# Editing a nanobody against a Breznakia AraC family activator

The target is an AraC family multidrug resistance transcriptional activator from Breznakia, or possibly one domain of it.

Target sequence: MPVQVKQFMVDWVKQHVASTPTLDEMAHAVGYSTYYCSRHFKELTGMTYKVYVSKCKLEAIASELIMTNETITVIAQRYGYASSDVLSRAFYKQYQKSPSAYRKQYMDIKGA

Starting nanobody, numbered sequentially rather than by an antibody scheme: EVQLVESGGGLVQAGGSLRLSCVASGIISFGHLMAWYRQPPGNERDWVATIIFLGTDYADSVKGRFTVSRDNAKNTLYLQMNSLEPEDTATYYCWDEPRNIWGQGTLVTVSS

All structures and outcomes here are computed predictions, and none has been tested experimentally.

Candidate 1. The binder's aspartate 57 goes to alanine and tryptophan 95 to methionine. Asp57, in CDR2, hydrogen-bonds to target Tyr106 and forms a salt bridge with Lys110, while Trp95, in CDR3, rests on Ile109. Once these edits are in, predicted affinity is far lower. No reliable pose emerges. Losing the charge pair or the broad ring could each be responsible, and the start remains the working design.

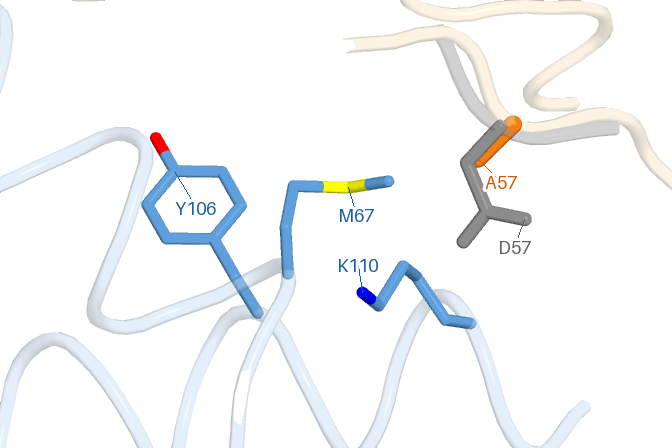
Aspartate 57 to alanine near target Met67, Tyr106 and Lys110, with the old side chain gray, the new one orange and target residues blue. Each close-up shows one of several predicted models, with close polar atoms joined by dashes; only those that persist from model to model count as bonds in the text.

Candidate 2. Histidine 32 goes to phenylalanine in CDR1, where the histidine has no steady contact with the target. The short version: worse predicted binding. The complex becomes uncertain, which the contacts do not explain. Perhaps histidine helps shape the loop, or its polar ring suits the surroundings better.

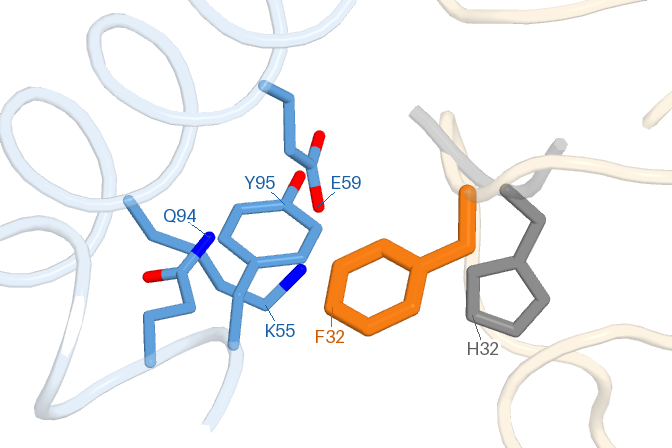
Histidine 32 to phenylalanine, with target Lys55, Glu59 and Tyr95.

Candidate 3. Phenylalanine 30 goes to tyrosine, glycine 31 to leucine and leucine 54 to serine. In CDR1, Phe30 lies against target Lys14, and Gly31 grazes Glu59 and Tyr95. In CDR2, Leu54 contacts target Ser63 and Glu64, and its backbone hydrogen-bonds to Ser63. This binder is predicted to be a much weaker hit than the working design. Its placement is unresolved. Serine gives up leucine's nonpolar surface, though either CDR1 edit could also hurt.

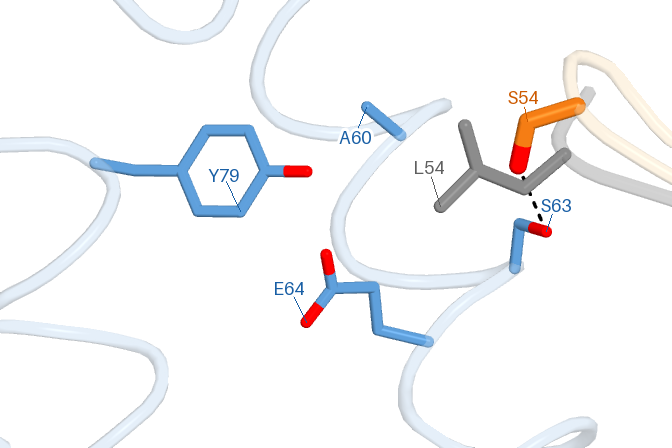
Leucine 54 to serine, with target Ala60, Ser63 and Glu64.

Candidate 4. Isoleucine 52 goes to arginine, phenylalanine 53 to threonine and leucine 54 to tryptophan. Ile52 sits on target Ala62, Ser63, Ile66 and Met67. Phe53 touches Lys14, Val17, Glu59 and Ala60, and shares Leu54's backbone bonding to Ser63. Introduce these edits and you get a predicted decline in binding. The nanobody adopts a different pose: Arg52 pairs with target Glu59 but approaches the like-charged Lys14, Thr53 meets Tyr95, and Trp54 meets Met47 and Lys55. The original hydrophobic fit probably matters more than a new salt bridge.

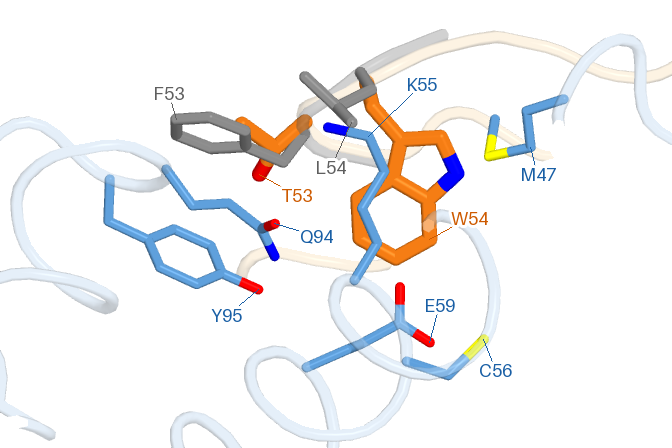
Leucine 54 to tryptophan and phenylalanine 53 to threonine near target Met47, Lys55 and Tyr95, with the old binder laid onto the new pose.

Candidate 5. Serine 29 goes to glycine and threonine 50 to lysine. Ser29, in CDR1, hydrogen-bonds to target Glu59, and Thr50, in CDR2, leans on Tyr106. The variant is predicted to bind much less avidly than the working design. No dependable contacts can be assigned. Lysine may sit badly near the target's Lys110, but its effect cannot be separated from that of the glycine.

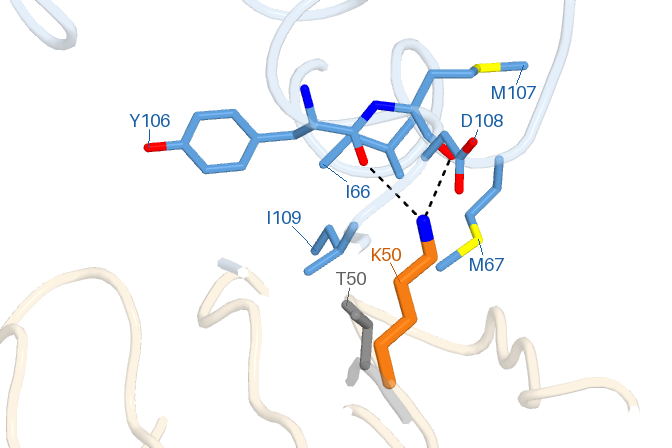
Threonine 50 to lysine, with target Ile66, Tyr106 and Ile109.

Candidate 6. Leucine 54 goes to alanine, aspartate 57 to glutamine and tryptophan 95 to methionine. The old residues engage target Ser63 and Glu64, Tyr106 and Lys110, and Ile109, respectively. With these edits, expected affinity falls sharply. The binder finds no settled position. Glutamine can hydrogen-bond but cannot form a salt bridge, and the other edits shed packing surface, so the losses may add up.

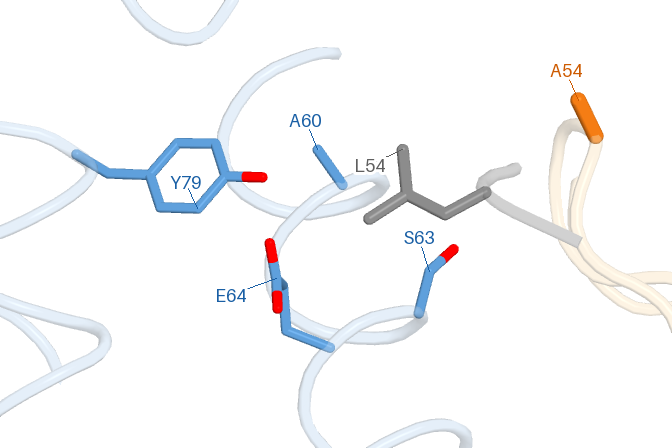
Leucine 54 to alanine near target Ala60, Ser63 and Glu64, with the variant laid onto the earlier pose.

Candidate 7. Serine 29 goes to aspartate and isoleucine 52 to leucine, changing the partner of target Glu59 and the residue covering Ala62, Ser63, Ile66 and Met67. In short: about the same predicted binding. Asp29 forms a salt bridge with target Lys14 and a hydrogen bond with Tyr52, while Leu52 keeps Ile66 and Met67. Binder His32 gains target Glu59, Tyr95 and Tyr102, but binder Glu97 loses its hydrogen bond to Gln105. Gains and losses seem to cancel, and neither edit is kept.

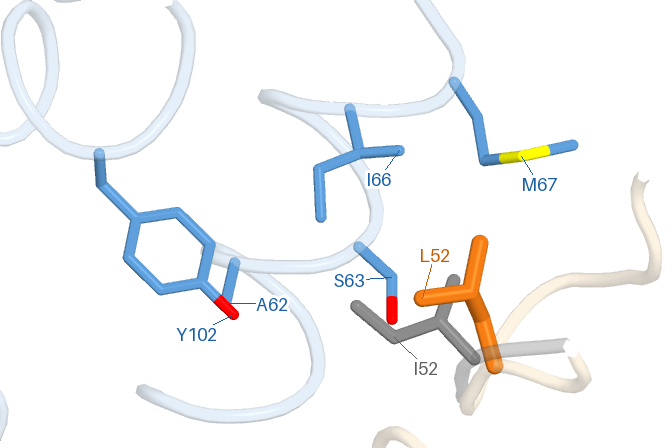
Isoleucine 52 to leucine, with target Ser63, Ile66 and Met67.

Candidate 8. Leucine 33 goes to histidine and leucine 54 to isoleucine. Leu33, in CDR1, presses on target Tyr106, and Leu54 on Ser63 and Glu64. The result is a far weaker predicted hit than the working design, with no trustworthy pose. Histidine brings polarity to a nonpolar contact, while isoleucine branches nearer the backbone and might disturb the bond to Ser63.

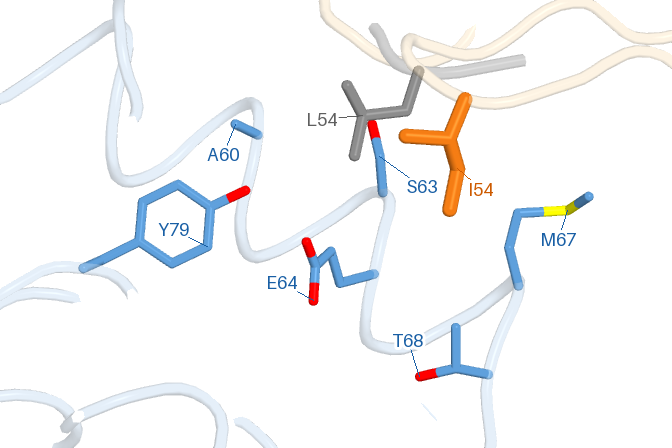
Leucine 54 to isoleucine, with target Ser63, Glu64 and Met67.

Candidate 9. Glycine 55 goes to phenylalanine in CDR2, where the glycine only brushes target Met67. Make this edit and you get a steep decline in predicted binding. The model cannot place the binder with confidence. Glycine permits backbone angles that other residues resist, so the loop may need it to turn, or there may be no room for a ring.

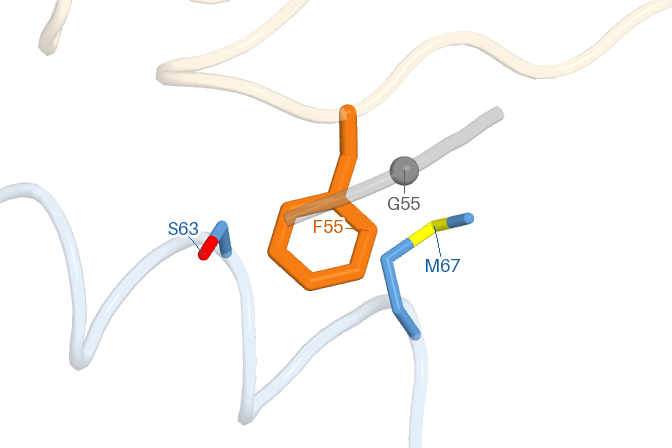
Glycine 55 to phenylalanine, with target Ser63 and Met67.

Candidate 10. Serine 29 goes to arginine and glycine 31 to lysine. Ser29 bonds to target Glu59, and Gly31 lies at the fringe of Glu59 and Tyr95. This variant is expected to bind less avidly than the working design. Its pose is uncertain. Positive charges might seem to suit Glu59, but the target's Lys14 is also close and may repel them.

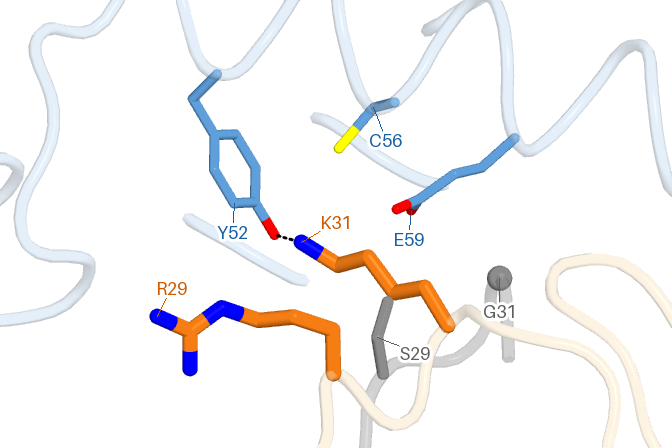
Glycine 31 to lysine and serine 29 to arginine, with target Tyr52, Cys56 and Glu59.

Candidate 11. Glycine 31 goes to asparagine, isoleucine 52 to leucine and threonine 56 to glutamate. Gly31 skims target Glu59 and Tyr95, Ile52 covers the patch around Ile66, and Thr56, in CDR2, hardly reaches Met67. Once these are in, predicted affinity is higher, and this becomes the working design. Leu52 lies on target Ser63, Ile66 and Met67, while Asn31 and Glu56 remain peripheral. Binder Ser29 and Glu97 lose their hydrogen bonds to Glu59 and Gln105. The contacts do not explain the gain, and no single edit can take the credit.

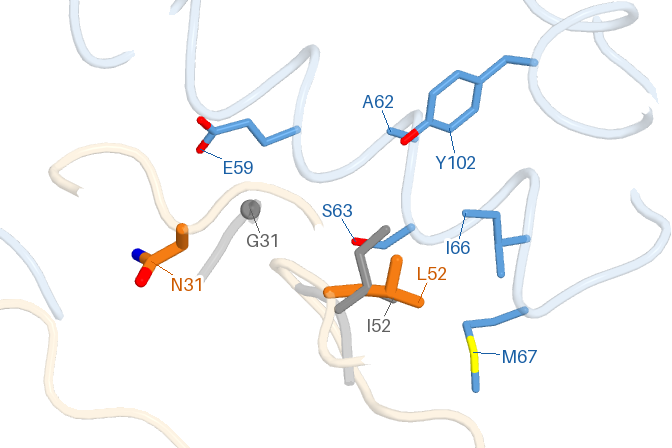
Isoleucine 52 to leucine and glycine 31 to asparagine, with target Glu59, Ser63, Ile66 and Met67.

Candidate 12. Histidine 32 goes to phenylalanine and phenylalanine 53 to tyrosine. His32 just reaches target Glu59. Phe53 now sits among Lys14, Cys56, Glu59 and Ala60, with backbone hydrogen bonds to Lys14 and Ser63. The short version: much worse predicted binding. Yet Phe32 contacts target Lys14 and Glu59, and Tyr53 keeps the old partners and adds Val17. These contacts do not account for the drop, but Phe32 is the likelier cause, since it hurt alone in candidate 2.

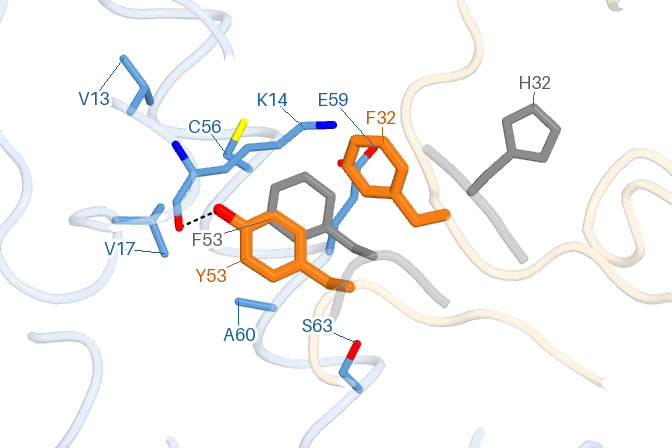
Phenylalanine 53 to tyrosine and histidine 32 to phenylalanine, with target Lys14, Val17, Glu59 and Ser63.

Candidate 13. Threonine 50 and aspartate 57 both go to glycine, and tryptophan 95 to threonine. Thr50 and Asp57 hydrogen-bond to target Tyr106, Asp57 pairs with Lys110, and Trp95 covers Ile109. This binder is a much weaker predicted hit than the working design. No convincing complex forms, probably because the edits strip away much of the hold on the target's C-terminal helix.

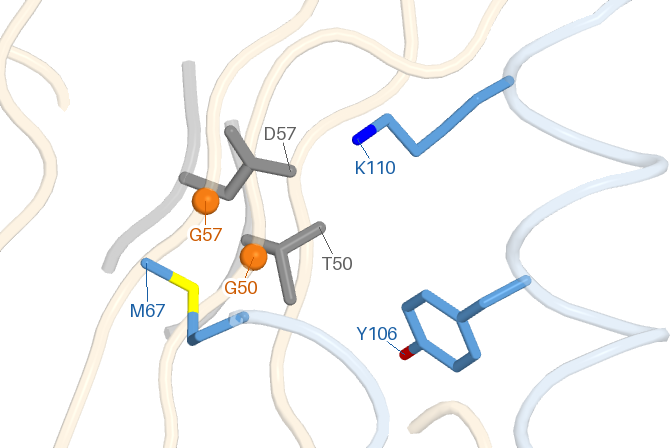
Aspartate 57 and threonine 50 to glycine, with target Met67, Tyr106 and Lys110.

Candidate 14. Phenylalanine 30 and asparagine 31 both go to arginine, and leucine 33 to aspartate. Phe30 now rests on target Met47 and Lys55, Asn31 grazes Glu59, and Leu33 meets Tyr106. Introduce these edits and predicted binding declines severely. The pose is left in doubt. Charged groups are costly to pull out of water, which may make them poor substitutes for nonpolar Phe30 and Leu33.

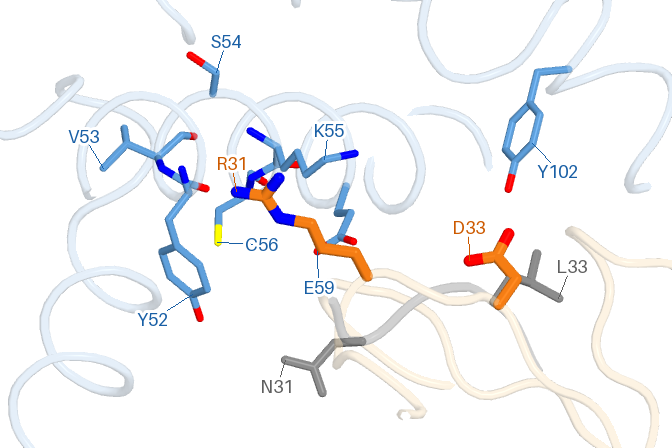
Leucine 33 to aspartate and asparagine 31 to arginine near target Lys55, Glu59 and Tyr102, with the variant laid onto the earlier pose.

Candidate 15. Leucine 33 goes to methionine and phenylalanine 53 to tyrosine. Leu33 touches target Tyr106, and Phe53 sits among Lys14, Cys56, Glu59 and Ala60. The variant is predicted to bind more avidly than the working design, and replaces it. Met33 spans target Ile66, Tyr102 and Tyr106, while Tyr53 adds Val17 and retains the backbone bonds. Longer side chains plausibly fill the interface better, though the two contributions are not separated. Tyr53's presence here strengthens the suspicion of Phe32 in candidate 12.

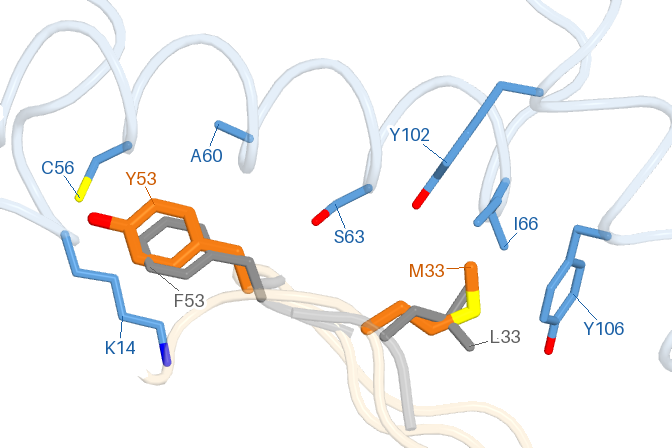
Phenylalanine 53 to tyrosine and leucine 33 to methionine, with target Lys14, Ile66, Tyr102 and Tyr106.

Candidate 16. Threonine 50 goes to phenylalanine. Thr50 both contacts and hydrogen-bonds to target Tyr106. With this edit, predicted affinity rises, and it is carried forward. Phe50 lies against Tyr106 and Lys110. Binder Phe30 gains target Val10 and Leu44, and framework Trp47 gains Ile109. Binder Asn31 and Asp57 lose hydrogen bonds to Tyr52 and Tyr106, and Leu54 leaves Lys14. The added nonpolar packing apparently outweighs these losses.

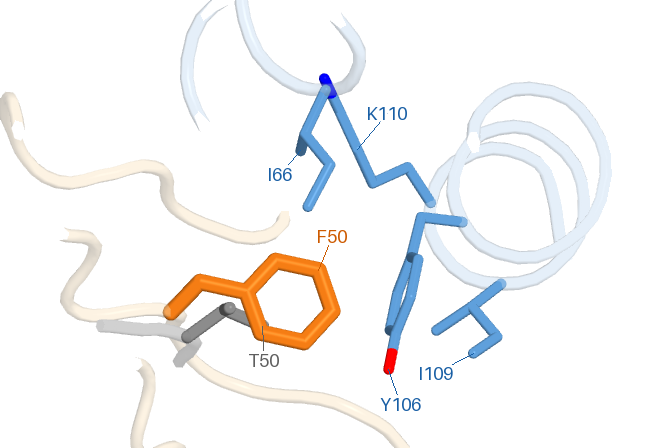
Threonine 50 to phenylalanine, with target Tyr106, Ile109 and Lys110.

Candidate 17. Asparagine 31 goes to arginine, histidine 32 to phenylalanine and glutamate 97 to glycine. Asn31 now lies on target Lys14, His32 brushes Glu59, and Glu97, in CDR3, hydrogen-bonds to Tyr102 and Tyr106. In brief: far worse predicted binding. No stable placement is found. Arginine may repel Lys14, Phe32 has hurt before, and glycine cannot make the side-chain bonds to the tyrosines.

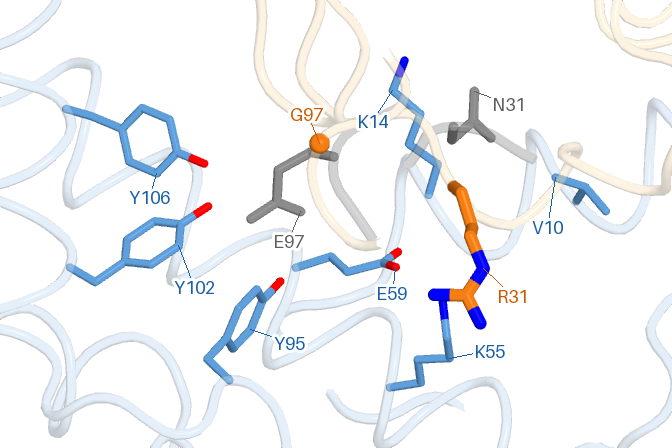
Glutamate 97 to glycine and asparagine 31 to arginine near target Lys14, Tyr102 and Tyr106, with the variant laid onto the earlier pose.

Candidate 18. Leucine 52 goes to phenylalanine, tyrosine 53 to isoleucine and leucine 54 to phenylalanine. Leu52 covers target Ser63, Ile66 and Met67, Tyr53 reaches from Lys14 to Ala60, and Leu54 touches Ala60, Ser63 and Glu64. This binder is predicted to be a far weaker hit than the working design. Phe52 keeps its partners, but Ile53 retains only Lys14 and Ala60, and Phe54 shifts toward Lys14 and Val17. The backbone bonds at 53 and 54 vanish, and binder Phe30 loses Leu44. The loop probably no longer seats properly.

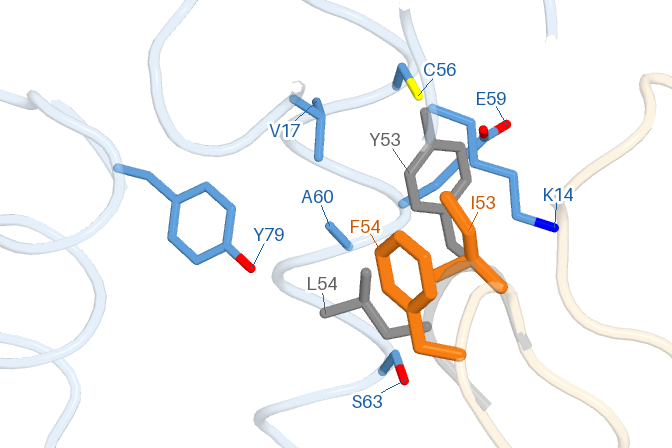
Tyrosine 53 to isoleucine and leucine 54 to phenylalanine, with target Lys14, Val17, Ala60 and Ser63.

Candidate 16 is the best design, with a confidently modelled interface and far better predicted binding than the start. It carries Asn31, Met33, Phe50, Leu52, Tyr53 and Glu56.

Final sequence: EVQLVESGGGLVQAGGSLRLSCVASGIISFNHMMAWYRQPPGNERDWVAFILYLGEDYADSVKGRFTVSRDNAKNTLYLQMNSLEPEDTATYYCWDEPRNIWGQGTLVTVSS

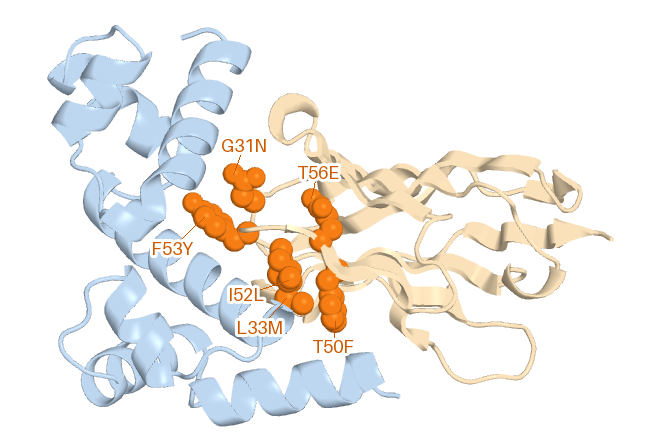
The final complex, with the target pale blue, the binder pale orange and side chains that differ from the start as orange spheres.

The predictions favor a largely hydrophobic CDR2 laid against the target's helices. Binder position 52 suits leucine over target Ile66 and Met67, position 53 an aromatic ring among Lys14, Val17, Cys56 and Ala60, and position 54 leucine beside Glu64. The backbone at 53 and 54 hydrogen-bonds to Ser63, and glycine is preferred to a bulky ring at 55.

Around target Tyr106, Ile109 and Lys110, they favor nonpolar bulk from binder Met33, Trp47, Phe50 and Trp95, with Phe50 the only gain shown by a lone edit. Acidic residues complete this patch: binder Asp57 pairs with Lys110, and Glu97 bonds to Tyr102 and Tyr106. Binder Phe30 adds a nonpolar contact with target Val10 and Leu44.

The predictions disfavor phenylalanine at binder position 32. With less certainty, because these edits came in groups, they also disfavor positive charges at 29 to 31, charged or strongly polar residues at 33 and 52, lysine at 50, and replacing Leu54, Asp57 or Trp95.